# Mutating a minibinder against a DUF1993 domain-containing protein

The target is a DUF1993 domain-containing protein from Alphaproteobacteria.

Target sequence: MTFTNMLGTLDHLVSKAIDARMTDDVLVEKLTDDMFPLELQFRVALNQVLLALNQVGGKSVPLEETPYRSLAEIRQRISVVRAHVDHAEPIEWADAEATVDLKLPNGVRFLMSSEEDIRDWIMPNFYFHVTMAYALLRNAGLAIGKMDFIPHMDRHKVPPAK

Starting minibinder sequence: MTEKELYKKLNTKFEDGEDLLEILRENKDLKLVKPVELEFDDGSLDVVFILENSKGKSAEPEISFKSQKEVDEFLKKIEEIENS

Backbone model:
């Protein structure tokens, strides 16, 4: 399931930051003044998983609305979201044609199928914010590369030939 | 208490775990799905209790504990409420 990979990437990045002994001060870092701080990059990314549960998974789980104050807190919140995903029945395009009505606070409205919601809104928004989190962490000195963005690919790796 | 007020209260950190137990006694359709534990180096824990009602609506109360023993005792109290 794609949510497992999505949560795995988030968990991997925050765990690398903790293992590298980065301080929680990193959470206020921004690429520019008008972009989200690292804390919000993580929080919006997590909210895409929760939004999917609520929009296409038949759940009513709370969204992440309180700013994170520590890297340890982020790791705990990832674990909470994983527990929601694990508790939910498998999320599929079981009714790929079912309508999702997404209304944004600024009045913009999207009307999509469940498949379109996952493909066109949830997944792109998730990876946008994870990419921003990756970039901010790397800019702050964390030793990460492309494989840390896609850690789930490790299970597909072919052992080296002798 | 309205459902909105109940869930607003539930989605907080509780300083006194007995307040959560009282809510559970008064709202028997709320069930514990899973405790999510974060253990610190000194053995203390922050625990998020994922609760769900019969309609699939979830809440996430949090409580800090001094030890795993206290967590286990609290979980036992929840189980007793659910079985009563």

All structures and outcomes here are computed predictions, and none has been measured in an experiment.

## The second helix and the strands facing the target

Candidate 1 introduces D19E into the starting design, which serves as the template, meaning the best design so far. Binder Asp19 lies in the second helix and has no stable contact with the target. Predicted binding is essentially unchanged, and the mutation is not kept. Glu19 is also out of reach, which probably explains why the longer side chain matters little.

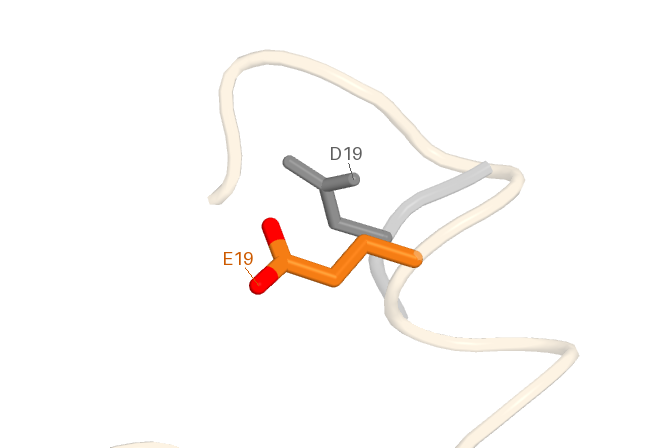
D19E is shown with the old side chain in gray and the new one in orange; target residues, blue in the close-ups, are too distant to appear here. Throughout, dashed lines are the polar contacts of just the one model drawn; the text goes by what most predictions agree on, which may be fewer bonds.

Candidate 2 carries S58G in the third strand, where binder Ser58 makes a backbone-to-backbone hydrogen bond with target Ser60 and rests against target Val61. The modelled interface deteriorates. Gly58 keeps the hydrogen bond but loses Val61, while binder Glu52 gains packing against target Lys59. The missing side chain or glycine's flexibility may be costly in this template.

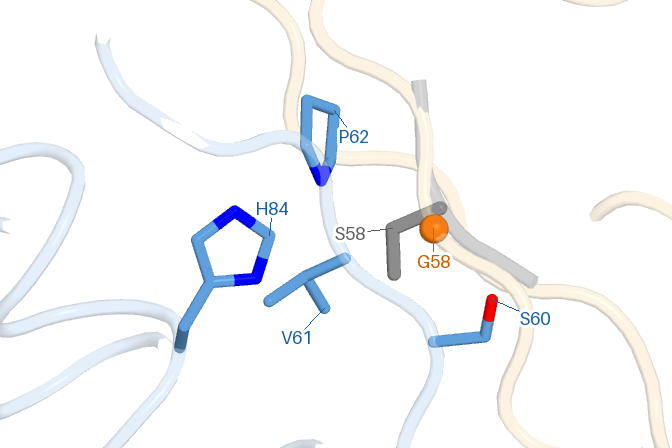
S58G is shown with target Ser60, Val61, Pro62 and His84.

Candidate 3 has D46S in the second strand. Binder Asp46 hydrogen-bonds through its backbone to target Gln76. There is no appreciable predicted gain or loss, so the template stays. Ser46 makes the same bond, suggesting that the acidic side chain is dispensable.

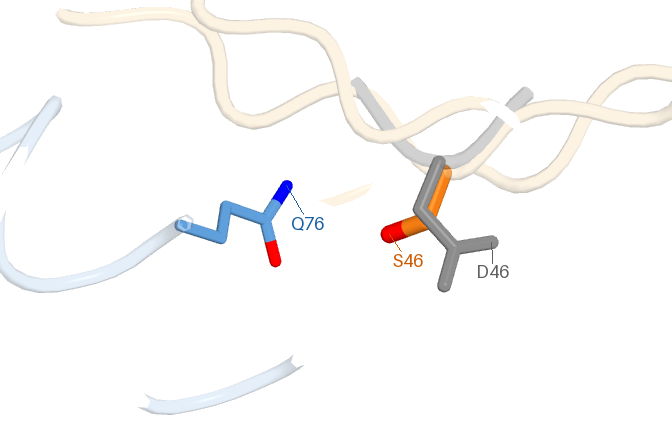
D46S is shown beside target Gln76.

Candidate 4 places V36Q in the first strand, where binder Val36 lies against Ser79 and Val80 of the target helix. The predicted loss is large. The binder can no longer be placed reliably, so the contacts of Gln36 are unknown. Valine is compact, nonpolar and well suited to a strand, and a longer, polar glutamine plausibly fits this patch poorly.

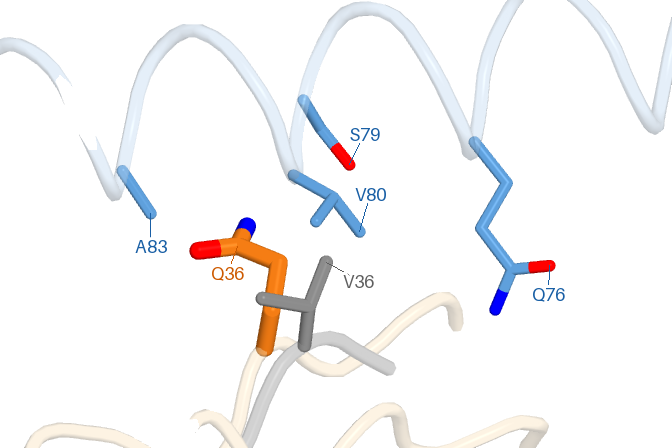
V36Q is shown with target Gln76, Ser79, Val80 and Ala83.

Candidate 5 combines S58G with K77E. Binder Ser58 contacts target Ser60 and Val61, whereas binder Lys77, in the third helix, has no lasting target contact. The pair is predicted to impair binding. Gly58 again keeps its backbone bond and loses Val61, and Glu77 stays off the interface.

Elsewhere, target Gln76 trades the backbone of binder Asp46 for that of Glu39, and binder Leu38 leaves target Ala72. Binder Ile50 and Glu52 gain packing with target Ala83 and His87, respectively. The outcome resembles that of S58G alone, so K77E offers no evident rescue.

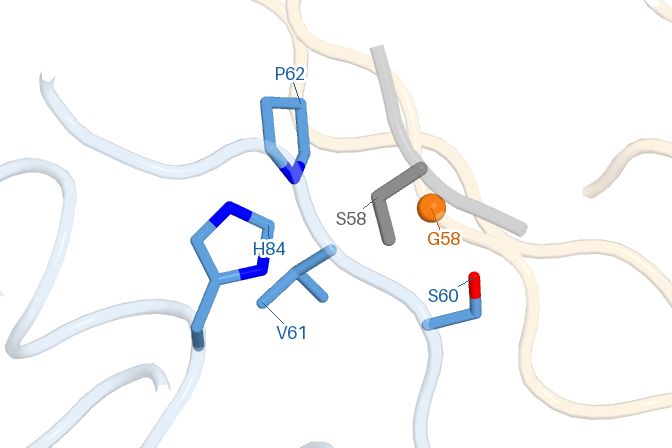
The S58G mutation of this pair is shown with target Ser60, Val61, Pro62 and His84.

## Around target Val80

Candidate 6 introduces I50V in the second strand, where binder Ile50 sits against target Val80 and His84. The modelled interface improves, and this candidate becomes the template. Val50 only grazes target Val80, Ala83 and His84, but binder Lys34 now meets target Ala83, and the backbone of binder Val36 hydrogen-bonds to target Gln76. Valine keeps isoleucine's branched, nonpolar character with less bulk, which may let the neighboring strand settle closer to the helix.

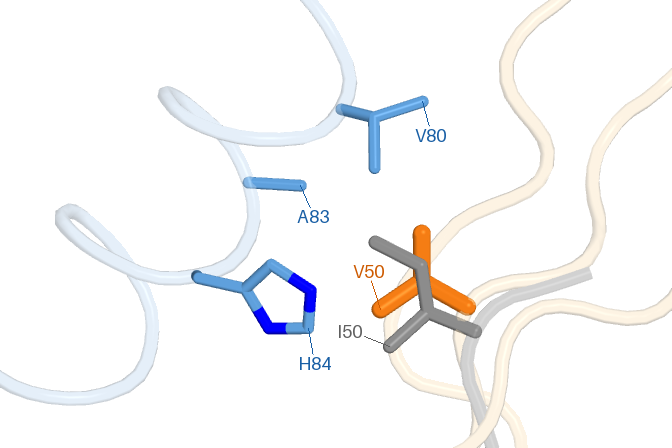
I50V is shown with target Val80, Ala83 and His84.

Candidate 7 adds V48A and K55R to the Val50 template. Binder Val48, in the second strand, contacts target Val80, and binder Lys55, in a loop, brushes target Gly58. Together the mutations are predicted to impair binding severely. Ala48 scarcely reaches Val80, while Arg55 remains as peripheral as the lysine.

Target Gln76 loses its bonds to the backbones of binder Val36 and Asp46 and turns to Glu39, and binder Leu38 leaves target Ala72. Binder Glu60 gains packing with target His84, and binder Glu62 forms a salt bridge with target Arg77. Lost nonpolar contact at position 48 is the likelier cause, although neither mutation is tested alone.

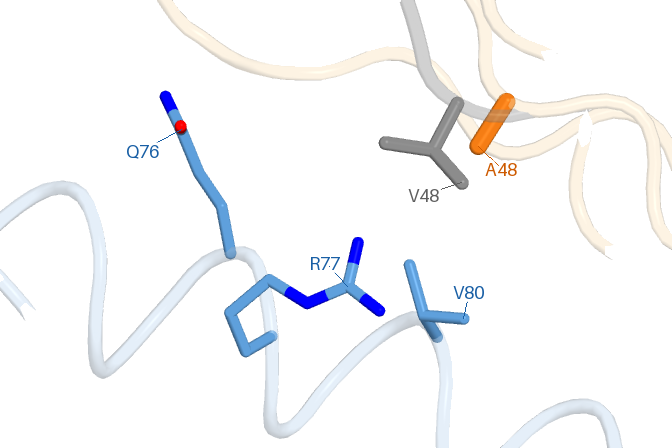
V48A is shown with target Gln76, Arg77 and Val80.

Candidate 8 carries the loop mutations N11M and E60R. Binder Asn11 lightly touches target Pro62. Binder Glu60 lies against target Pro62 and Val80, forms a salt bridge with Arg77 and hydrogen-bonds to His84, although it is also near the like-charged target Glu64. The result is a large predicted loss, and no reliable binding arrangement emerges. Reversing the charge would turn attraction to Arg77 into repulsion, a plausible cause, but the methionine may contribute too.

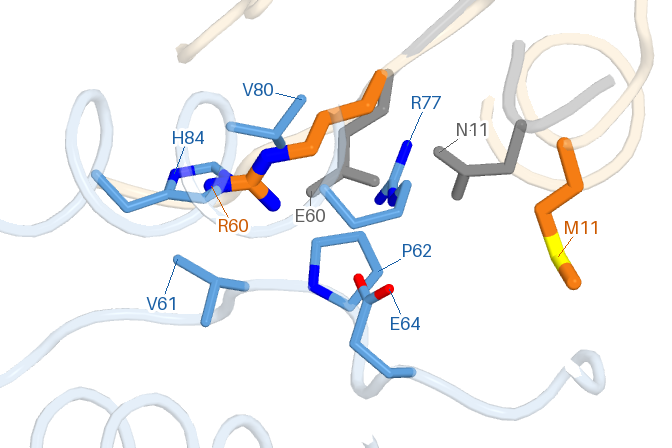
E60R and N11M are laid onto the template's pose, with target Val61, Pro62, Glu64, Arg77, Val80 and His84.

## The third strand and the target loop

Candidate 9 has K57A alone. Binder Lys57, in the third strand, leans on target Ser60. The modelled interface deteriorates sharply. Ala57 retains only a marginal contact with that serine. Since the lysine makes no salt bridge with the target, its value may lie in the packing its long side chain supplies.

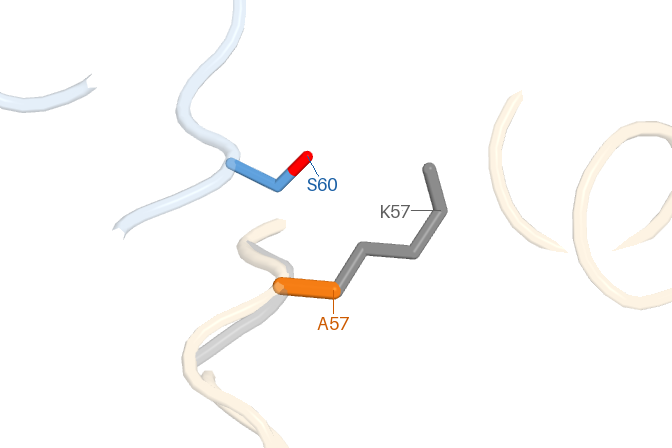
K57A is shown beside target Ser60.

Candidate 10 pairs S58G with E62Q. Binder Ser58 bonds to the backbone of target Ser60 and touches Val61, while binder Glu62, in the fourth strand, has no persistent target contact. The pair is predicted to improve binding, and both mutations join I50V in the template.

Gly58 keeps only the backbone bond, and Gln62 makes no stable contact. Packing increases along the helix, between binder Val33 and target Ala83, binder Val36 and target Gln76, and binder Val50 and target Val80. Binder Glu52 loses its hydrogen bond to target His87. The sheet may now sit more snugly. Because S58G gives a predicted loss in the starting design, the difference could come from E62Q, the Val50 background or their combination.

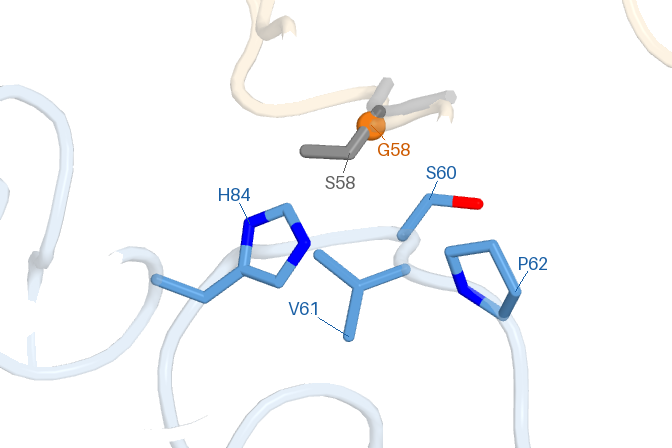
S58G is shown in this candidate with target Ser60, Val61, Pro62 and His84.

Candidate 11 makes G58A and A59N in the third strand of the new template. Binder Gly58 shares a backbone bond with target Ser60, and binder Ala59 just reaches target Pro62. A large predicted loss follows. Ala58 keeps the bond and regains target Val61, Asn59 has no stable target contact, and binder Tyr7 meets Pro62. The helix contacts just gained by binder Val33, Val36 and Val50 disappear. Extra bulk beside the target loop may shift the sheet, though either mutation could be responsible.

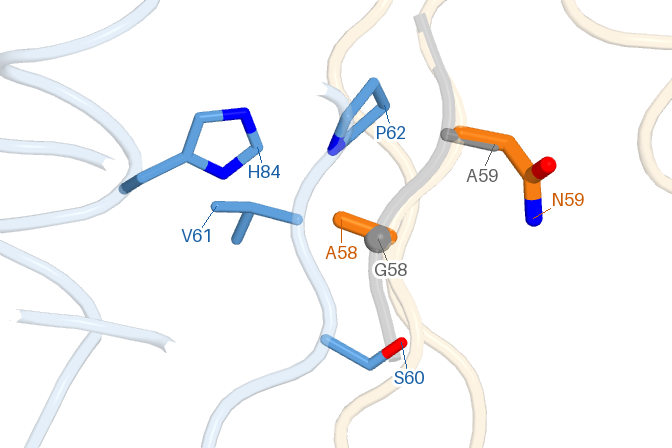
G58A and A59N are shown with target Ser60, Val61, Pro62 and His84.

## The rim of the interface

Candidate 12 combines V33A and D46E. Binder Val33, in the first strand, nestles against target Ala83 and His87, and the backbone of binder Asp46 bonds to target Gln76. The modelled interface deteriorates greatly. Ala33 keeps His87 but loses Ala83, Glu46 merely skims Gln76, and binder Glu52 loses its packing with target His84. Both mutated sites give up contact with the helix, so both may contribute.

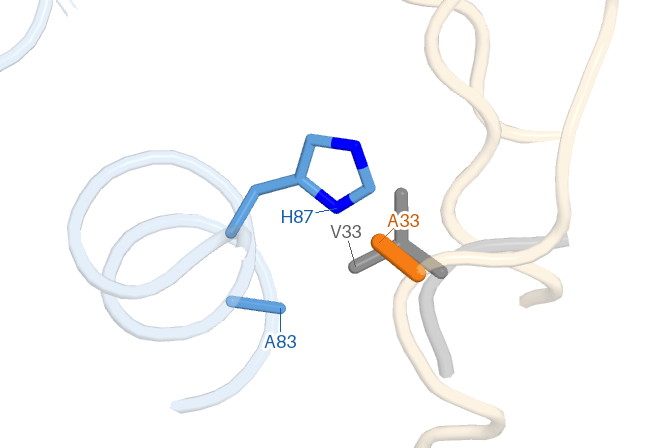
V33A is shown with target Ala83 and His87.

Candidate 13 carries D46N and K57E. Binder Asp46 supplies a backbone bond to target Gln76, and binder Lys57 rests on target Ser60. Predicted binding stays about level, and the template is retained. Asn46 and Glu57 preserve those contacts. Unless opposing effects cancel, charge at these positions seems to matter less than keeping the bond and the packing.

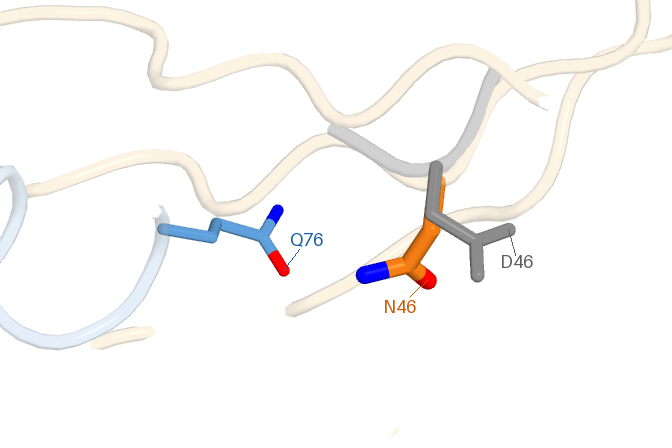
D46N is shown beside target Gln76.

Candidate 14 introduces V33W, replacing the binder valine that touches target Ala83 and His87. This is predicted to impair binding strongly. Trp33 still contacts His87 and adds a hydrogen bond to the backbone of Ala83. However, packing is lost between binder Val36 and target Gln76, and between binder Glu52 and target His84. The bulky ring probably disturbs the wider fit by more than its new bond repays.

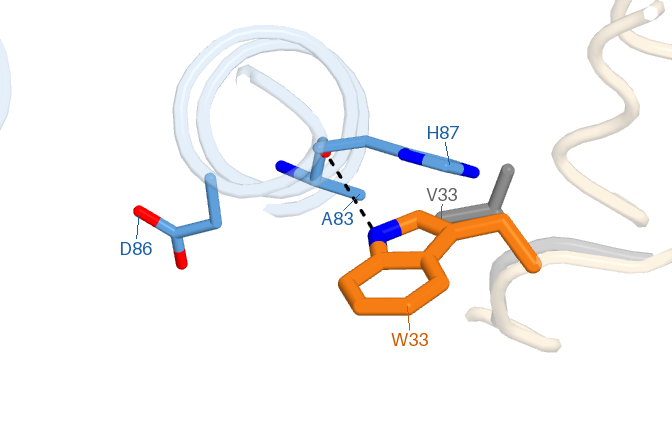
V33W is shown with target Ala83, Asp86 and His87.

Candidate 15 has V33H at the same site, where binder Val33 meets target Ala83 and His87. The predicted loss is again large. His33 keeps only His87, and binder Glu52 loses both its hydrogen bond and its packing with target His84. Taken with the alanine and tryptophan candidates, this suggests that the site suits valine's intermediate size and branched shape.

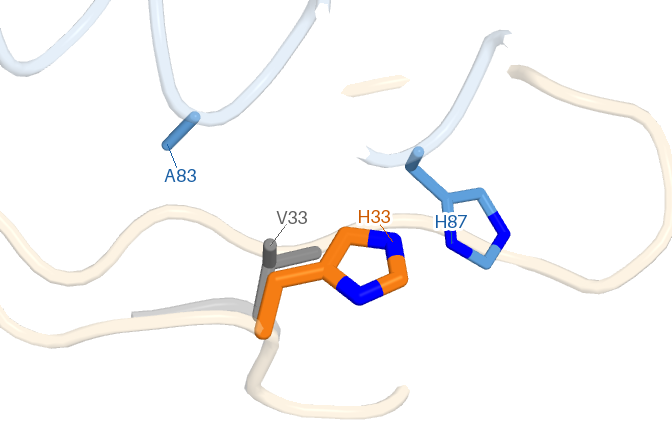
V33H is shown with target Ala83 and His87.

Candidate 16 pairs N11D with K57R. Binder Asn11 has a glancing contact with target Pro62, and binder Lys57 lies against target Ser60. The modelled interface deteriorates substantially. Asp11 gains a salt bridge with target Lys59 and touches Val61, but Arg57 has no stable target contact. Losing the Ser60 packing echoes K57A and may explain the result, although the aspartate could also draw the binder into a less favorable position.

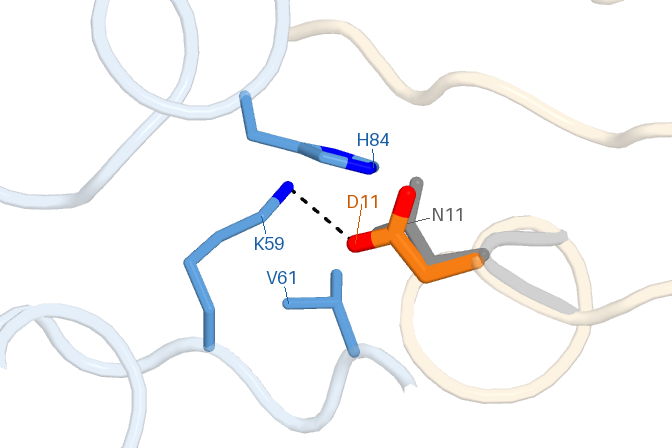
N11D is shown with target Lys59, Val61 and His84, with the template binder laid onto the new pose.

## The whole interface

The best design is candidate 10, carrying I50V, S58G and E62Q. It shows a large predicted gain over the starting design, and its interface is modelled with confidence.

Final sequence: MTEKELYKKLNTKFEDGEDLLEILRENKDLKLVKPVELEFDDGSLDVVFVLENSKGKGAEPQISFKSQKEVDEFLKKIEEIENS

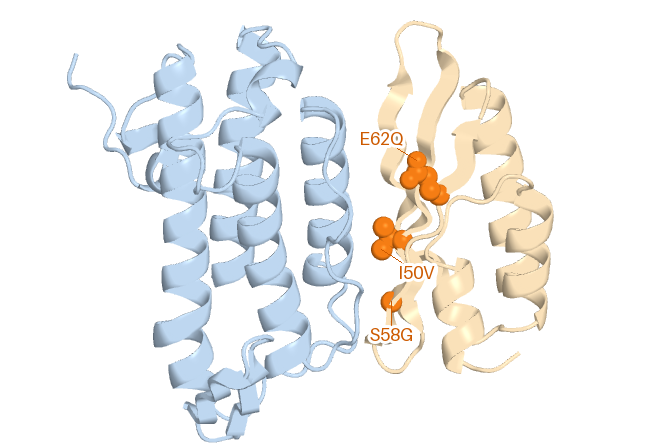
The final complex is shown with the target in pale blue, the binder in pale orange and the side chains that differ from the start as orange spheres.

The predictions favor a sheet that lays compact, nonpolar side chains along the target helix from Ala72 to His87. Binder Val33, Val36, Val48 and Val50 form this surface, flanked by Lys34 and Leu38. Size appears finely balanced: valine is preferred to isoleucine at 50, while candidates with alanine at 33 or 48, a ring at 33 or glutamine at 36 all show large predicted losses.

Acidic side chains border this patch. Binder Glu52 pairs with target Lys59, binder Glu60 pairs with target Arg77, and both hydrogen-bond to target His84, although neither is tested in isolation. At binder position 46, aspartate, serine and asparagine all preserve the backbone bond to target Gln76, whereas the glutamate candidate loses it.

Along the target loop, the favored design bonds the backbones of binder Gly56 and Gly58 to target Ser60, with glycine at 58 favored only alongside Val50 and Gln62. Binder position 57 appears to need a side chain that stays against Ser60, as lysine and glutamate do. The predictions argue against giving up that packing, placing a positive charge opposite target Arg77, or adding a contact at the rim at the expense of the sheet's close fit on the helix.